A tryptophan on one of the target's strands is the bulkiest landmark of this site, which also takes in loops and helices rich in charged and polar residues. The target is a bacterial NTF2 fold immunity protein, or possibly one domain of it.

Target sequence: QAQRTAGKKKPTATPTDDLPIVKQLLLDFFAAMTEWEAFATKNDDTQEGELLIKEKCKALFQKYCTDKRRAGYRPEGISYSLDRGGTYGDHQIIDTETVTKNKIYLYTQDRHGSQFRFLIIRKDGEWRIDECQWHDGSWTKYGL

Starting design, a 69-residue minibinder: MEDGELDDDAYMRPYKFRDPDGQAMYRYQFIFRDKDGRLRMLEIVSPADPDLVDKVIPYAREIIELFRQ

Here is the predicted structure of the unmutated complex.
């Protein structure tokens, strides 16, 4: 009888193996957004500054997020938090959910106890952030 | 303007944006718990004018209080 076991054929495509990468992607996005929002609040008093705010936001989303229309949300509609720390500076990852091998939700909580979840999907070997939802009794679209 | 607790069960997040005509705008996102403990969101949009900030926040407090009666 062969001693080859199923253990030698590990499931290399499981989202659990990529979880540290996916968590770091979200944390990097939060830091980049915090930095961009700080830039935006300091540079929004000139036309030149407004162009840079738009350009940097587009580049940020191209780096971290899926390429889809986000009508009414960033980066198509520019808005930036006036809070110290920005939109995401106080978010902590509190839970994870593997939906499929190519889809993970990361759950966060802000300092006020509000809960969010971020859909992160893998396409062509690359994980990207797709959307954010807020929990107000059910999961509703929040935007990024 | 900064974020802030309005009370133990309510807080506000301010955002800035420009409308299609290029006017600077504030969007105030108030998140609060009603009398039944359910989270509610009140969003108010105004021109980015410091004098209006002093009027918007008290009005938002009045609206939030109605949800707690």
């Amino acid at each position: 009888q062969a001693q080859r076991t199923a253990g030698k054929k590990k499931p290399t495509a499981t989202p659990t193996d990529d979880l540290p990468i996916v968590k770091q992607l979200l944390l990097d996005f939060f830091a980049a957004m915090t930095e961009w929002e700080a830039f935006a609040t300091k540079n929004d008093d000139t036309q030149e500054g407004e162009l840079l705010i738009k350009e940097k936001c587009k580049a940020l989303f191209q780096k971290y997020c899926t390429d889809k229309r986000r009508a009414g949300y960033r980066p198509e509609g520019i808005s930036y938090s006036l809070d110290r720390g920005g939109t995401y500076g106080d978010h902590q990852i509190i839970d994870t959910e593997t939906v499929t091998k190519n889809k993970i939700y990361l759950y966060t909580q802000d300092r006020h106890g509000s809960q969010f979840r971020f859909l992160i999907i893998r396409k062509d070997g690359e994980w990207r952030i797709d959307e954010c939802q807020w929990h107000d009794g059910s999961w509703t679209k929040y935007g990024l | 303007m900064e974020d802030g607790e309005l009370d133990d069960d309510a807080y506000m997040r301010p955002y800035k944006f420009r409308d299609p005509d290029g006017q600077a705008m504030y969007r105030y996102q108030f998140i609060f718990r009603d009398k039944d403990g359910r989270l509610r969101m009140l969003e108010i949009v105004s021109p980015a004018d410091p004098d209006l900030v002093d009027k918007v926040i008290p009005y938002a407090r009045e609206i939030i209080e109605l949800f707690r009666q």

Every structure and outcome here is computed, and none is a laboratory measurement. Each variant is compared with the parent sequence, the best design so far. Edited positions belong to the binder, and the residues they contact belong to the target.

The first strand's Y11 rests against H112 and hydrogen-bonds to S114. What is the predicted binding verdict on Y to L at position 11?

Result: Unfavorable, with weaker binding predicted. Leucine still meets H112 but loses the S114 bond, and its branched side chain may suit the histidine less well than a flat ring does.

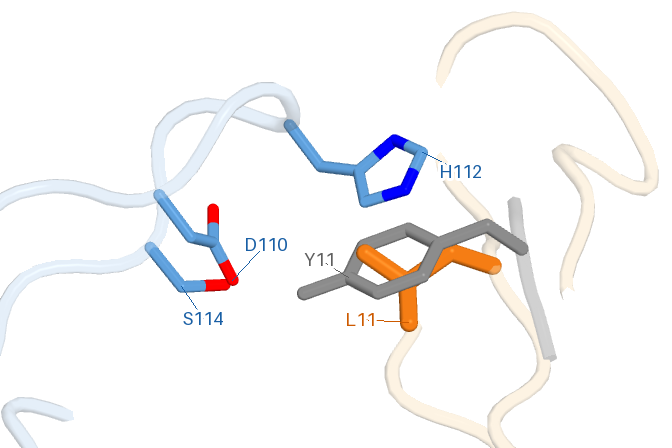
Y to L at position 11 near target D110, H112 and S114, with the old side chain gray, the new one orange and target residues blue. Only one of the repeated predictions is pictured each time, with dashes for its possible hydrogen bonds; the description keeps to bonds found in a majority of the models.

R13 forms a salt bridge with D110, while I31, on the second strand, grazes S114 and W134. Is a variant with R to A at position 13 and I to A at position 31 predicted to bind more strongly than the parent sequence?

Result: No, more weakly. A13 only brushes D83, and A31 makes no lasting contact. The lost salt bridge is a plausible cause, but trimming the isoleucine may also matter.

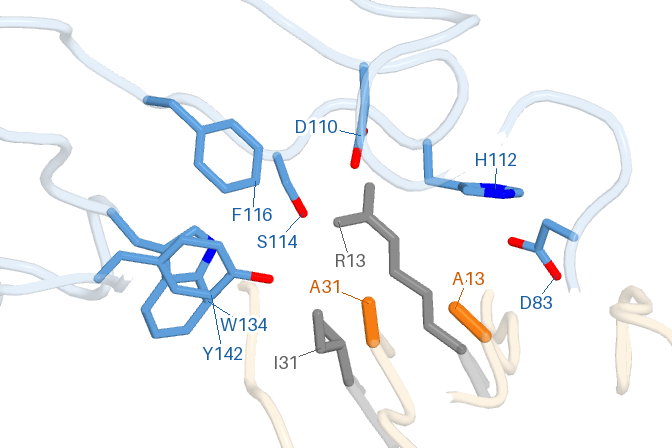
R to A at position 13 and I to A at position 31, with target residues including D83, D110, S114 and W134.

On the second strand, R27 just reaches S79. If we change R to M at position 27, do we lose predicted affinity?

Result: No, it holds. Methionine has no steady partner, suggesting that the original contact matters little. Elsewhere, binder D3 gains a hydrogen bond to H112 and binder L39 meets D136, without evident benefit.

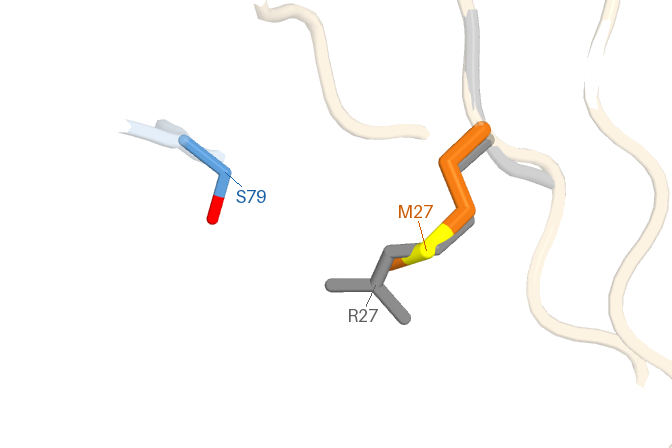
R to M at position 27 beside target S79.

In the binder's opening loop, D3 forms a salt bridge with R111 and lies against the like-charged D83, with a backbone hydrogen bond to it. E5 hydrogen-bonds to H112. Should D to P at position 3 and E to N at position 5 go forward?

Result: Optional, as predicted binding seems unaffected. Proline keeps only the packing on D83, and asparagine hardly reaches H112. Relief of charge repulsion may offset the lost bonds, or this loop may contribute little.

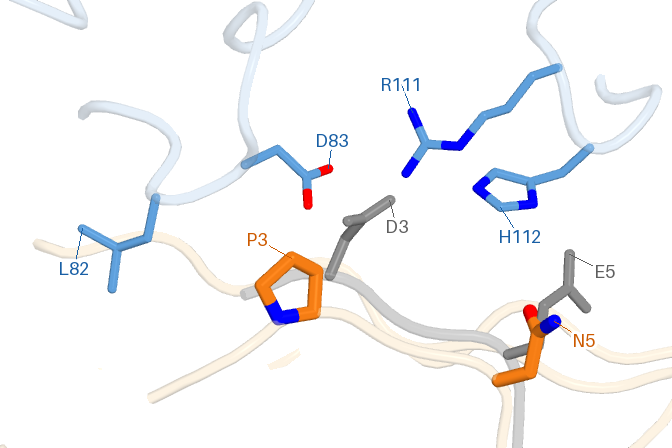
D to P at position 3 and E to N at position 5, near target D83, R111 and H112.

On the first strand, K16 forms a salt bridge with D44, pairs its backbone with Y80, and lies against both and L82. For K to E at position 16, is predicted binding tighter, looser or the same?

Result: Much looser. Glutamate keeps the backbone bond and the packing on Y80 and L82, but brings a negative charge close to D44. Turning attraction into repulsion probably explains the loss.

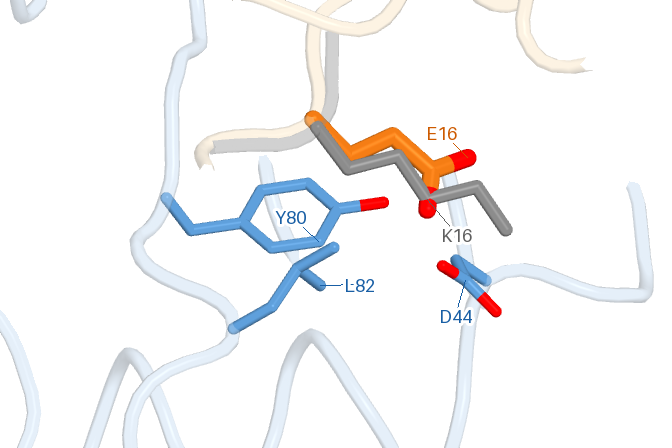
K to E at position 16 among target D44, Y80 and L82.

The loop residue E2 skims D83, and R13 pairs with D110. In which direction do E to R at position 2 and R to I at position 13 shift predicted affinity?

Result: Downward. R2 still only skims D83, I13 grazes S81 and D83, and binder Y15 loses its hydrogen bond to T87. Both variants lacking the R13 salt bridge fare worse, which points to that charge pair, though neither isolates it.

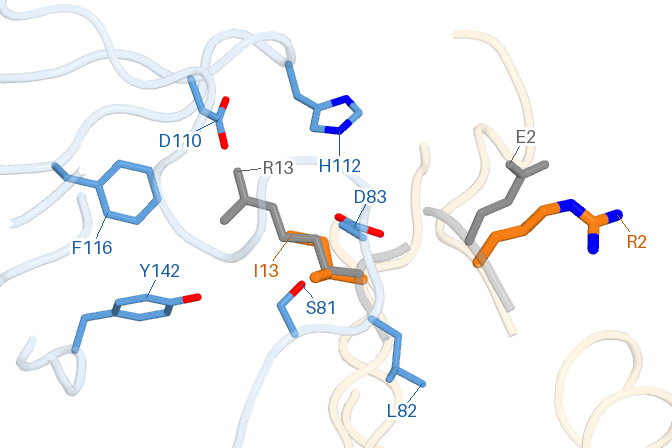
E to R at position 2 and R to I at position 13, with target residues including S81, D83 and D110.

Y11 contacts H112 and S114. What is the predicted verdict on Y to K at position 11?

Result: Strongly unfavorable. The variant cannot be placed on the target with confidence, so there are no reliable contacts to explain the drop. A flexible, charged chain may be a poor substitute for the ring, even with the target's D110 nearby.

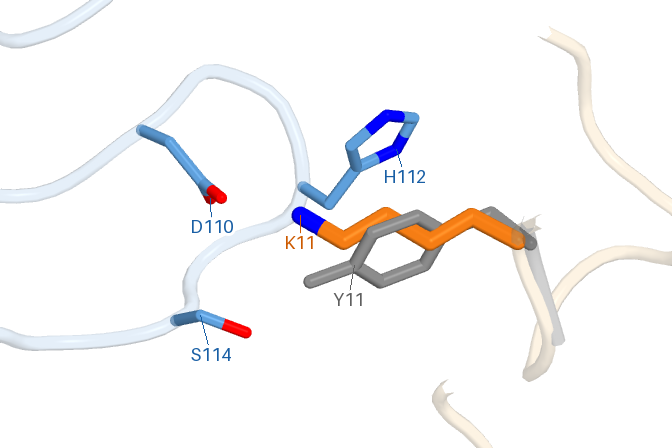
Y to K at position 11, overlaid on the earlier design's pose, near target D110, H112 and S114.

Y11 sits by H112 and S114, while M41, on the third strand, lies against W134 and Y142. Is a variant with Y to H at position 11 and M to I at position 41 predicted to be a stronger binder?

Result: No, about equivalent. Histidine stays against H112 without the S114 bond, and isoleucine keeps W134 but not Y142. Leucine at position 11 loses the same bond and fares worse, so the aromatic ring may matter more than the hydroxyl, although the second edit clouds the comparison.

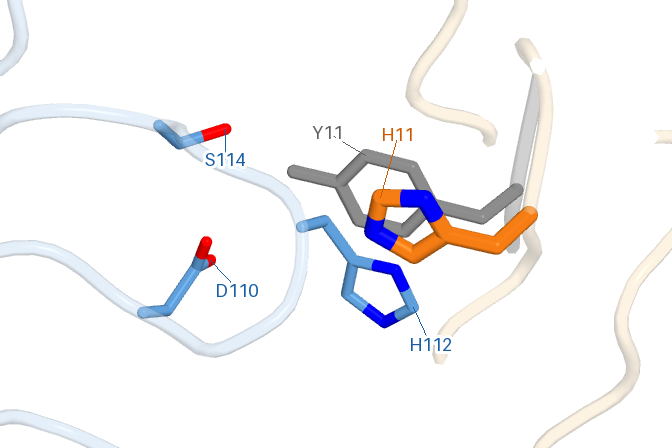
Y to H at position 11 near target D110, H112 and S114.

Y15, on the first strand, rests on Y80 and S81 and hydrogen-bonds to T87. The loop residue P20 has no regular partner. Do Y to F at position 15 and P to R at position 20 cost predicted affinity?

Result: No, it is kept. Phenylalanine preserves the packing, and R20 stays clear of the target. The bond to T87 appears dispensable here.

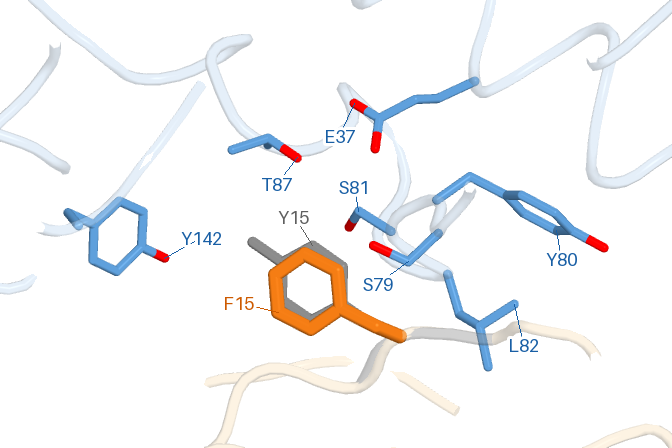
Y to F at position 15, with target residues including Y80, S81 and T87.

R18, on the first strand, lies against the helical E50 in a salt bridge and hydrogen-bonds to the backbone of D44. Should R to K at position 18 go forward?

Result: Optional, with little change in predicted binding. Of these contacts lysine keeps only the salt bridge, so a positive charge may suffice. Binder E5 and L39 also gain packing on H112 and D136, respectively.

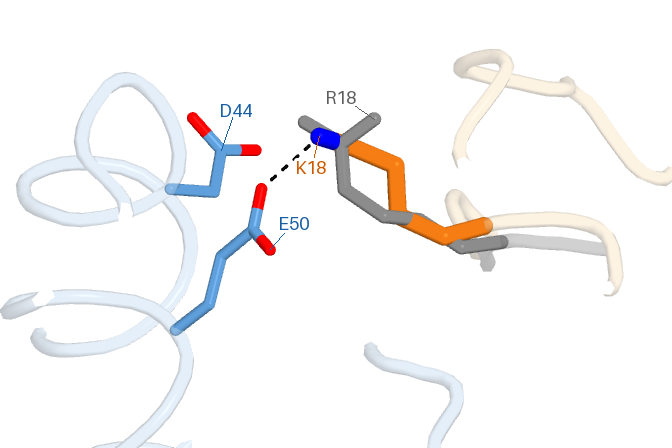
R to K at position 18 beside target D44 and E50.

P14, on the first strand, touches L82 and pairs with its backbone. Does P to L at position 14 make predicted binding tighter, looser or the same?

Result: Tighter, and this variant becomes the parent sequence. Leucine keeps both L82 contacts and adds a backbone hydrogen bond to D83, while binder E5 settles against H112. Proline lacks an amide hydrogen and restricts the backbone, so replacing it probably lets the strand pair more fully with the target.

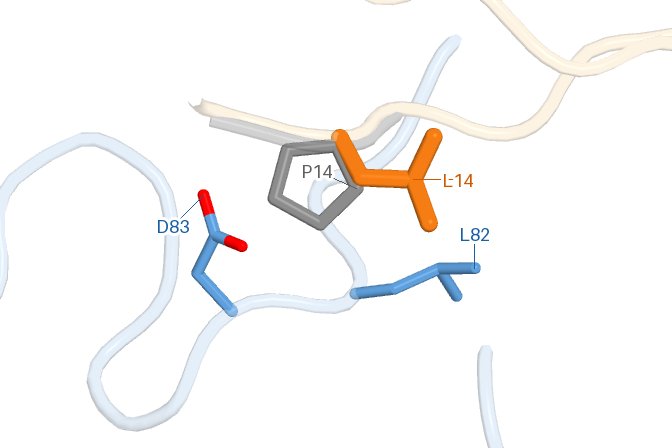
P to L at position 14 beside target L82 and D83.

E5 now both touches H112 and hydrogen-bonds to it. In which direction does E to M at position 5 shift predicted affinity?

Result: Neither. Methionine keeps the packing without the bond, which suggests, as the asparagine variant does, that this bond adds little.

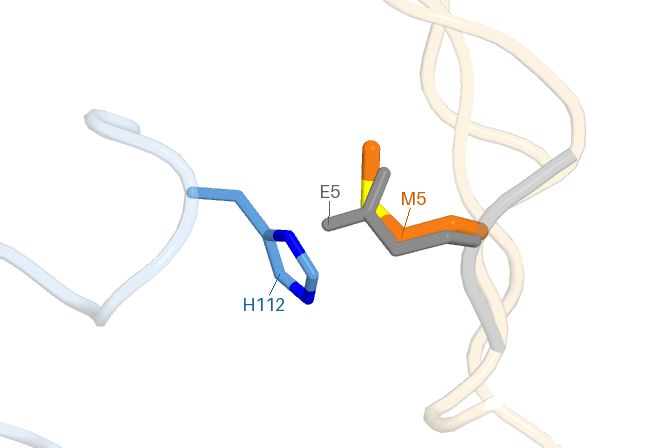
E to M at position 5 beside target H112.

Y11 contacts H112 and S114, and Y15 contacts Y80, S81 and T87. What is the predicted verdict on Y to E at position 11 with Y to H at position 15?

Result: Strongly unfavorable. E11 touches and hydrogen-bonds to H112 but sits near the like-charged D110. H15 keeps its packing without the T87 bond. Binder E5 also loses H112, and binder R18 loses its bond to D44. Repulsion and the missing ring at position 11 are likely causes, but the histidine may share the blame.

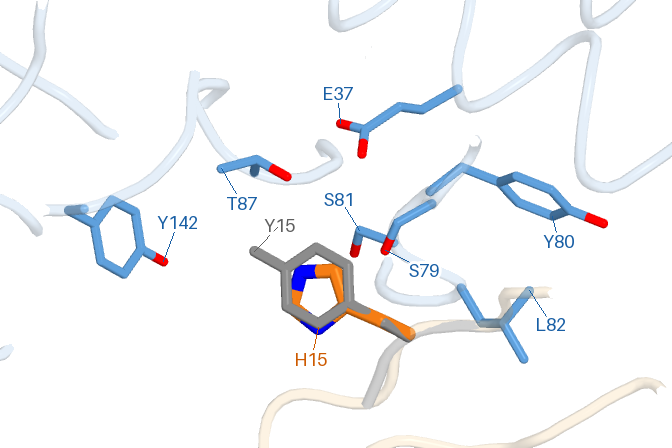
Y to H at position 15, with target residues including Y80, S81 and T87.

On the second strand, Y26 leans on L82. Is a variant with Y to L at position 26 predicted to bind more strongly?

Result: No, about equally. The smaller leucine scarcely reaches L82, so this packing seems secondary.

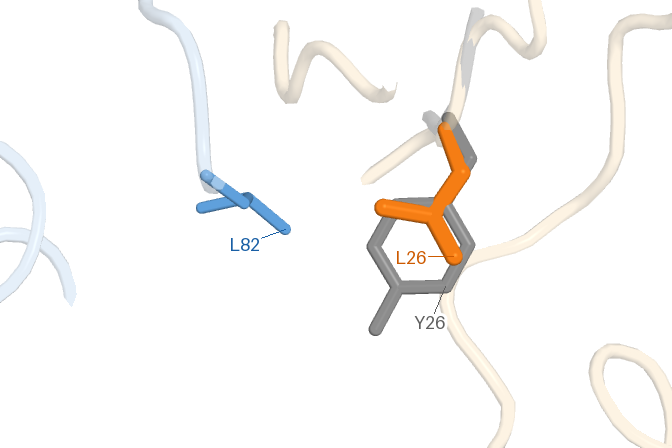
Y to L at position 26 beside target L82.

In the parent sequence, E2 has no persistent target contact. If we change E to D at position 2, do we lose predicted affinity?

Result: No, it holds. Aspartate keeps the charge and likewise finds no partner, so the interface probably hardly feels the edit.

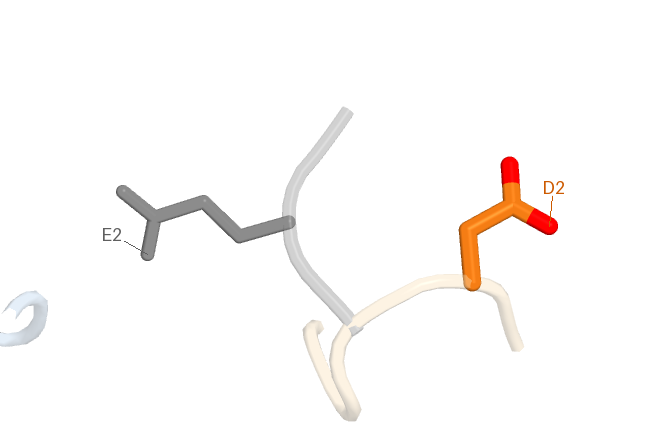
E to D at position 2, with the old binder overlaid on the new pose and no target residue close enough to draw.

Q29, on the second strand, hydrogen-bonds to Y142, and L39, on the third, rests on W134. Should Q to R at position 29 and L to Q at position 39 go forward?

Result: Yes, together they raise predicted binding, and both are kept. Arginine retains the bond to Y142 and also lies against it. Glutamine stays on W134, adds packing on S114 and D136, and hydrogen-bonds to S114. Long side chains with polar tips may suit this mix of rings and polar groups, but neither edit can be credited alone.

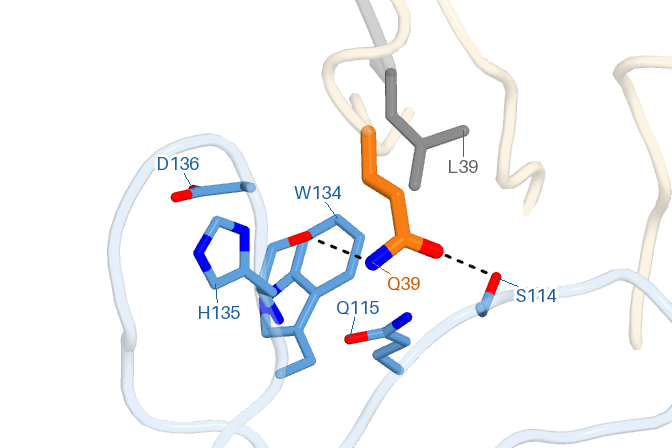
L to Q at position 39, with target residues including S114, W134 and D136.

This variant is the overall best, carrying P to L at position 14, Q to R at position 29 and L to Q at position 39. Its modelled interface is confident, and its predicted binding is far better than that of the starting design.

Final sequence: MEDGELDDDAYMRLYKFRDPDGQAMYRYRFIFRDKDGRQRMLEIVSPADPDLVDKVIPYAREIIELFRQ

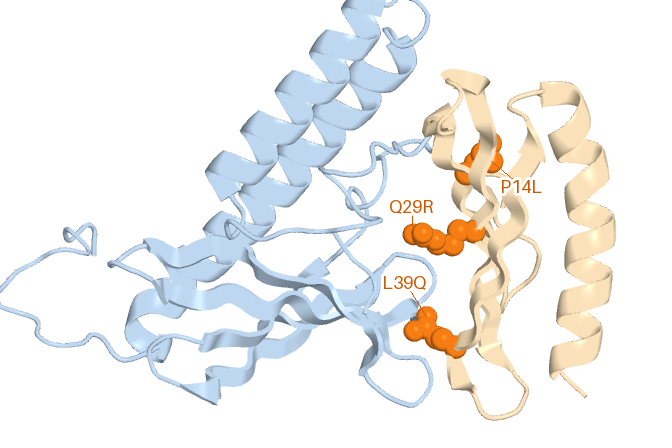
The final complex, with the target pale blue, the binder pale orange and side chains that differ from the start as orange spheres.

The predictions favor a binder whose first strand pairs with the target's backbone at Y80 and L82, with leucine rather than proline at position 14 allowing a further bond to D83. They favor positive side chains facing the target's acids: K16 at D44, probably R13 at D90 and D110, and arginine or lysine at position 18 by E50. Position 11 appears to need an aromatic ring against H112, and tyrosine or phenylalanine serves at position 15 against Y80 and S81. Around the target's S114, W134 and Y142, binder R29 and Q39 are favored as a pair, with I31 and M41 adding nonpolar packing. The opening loop and positions 20, 26 and 27 tolerate the edits that leave the first strand's contacts with the target largely intact. The main things to avoid are a negative charge at position 16, leucine or a charged chain at position 11 and, less certainly, losing the arginine at position 13.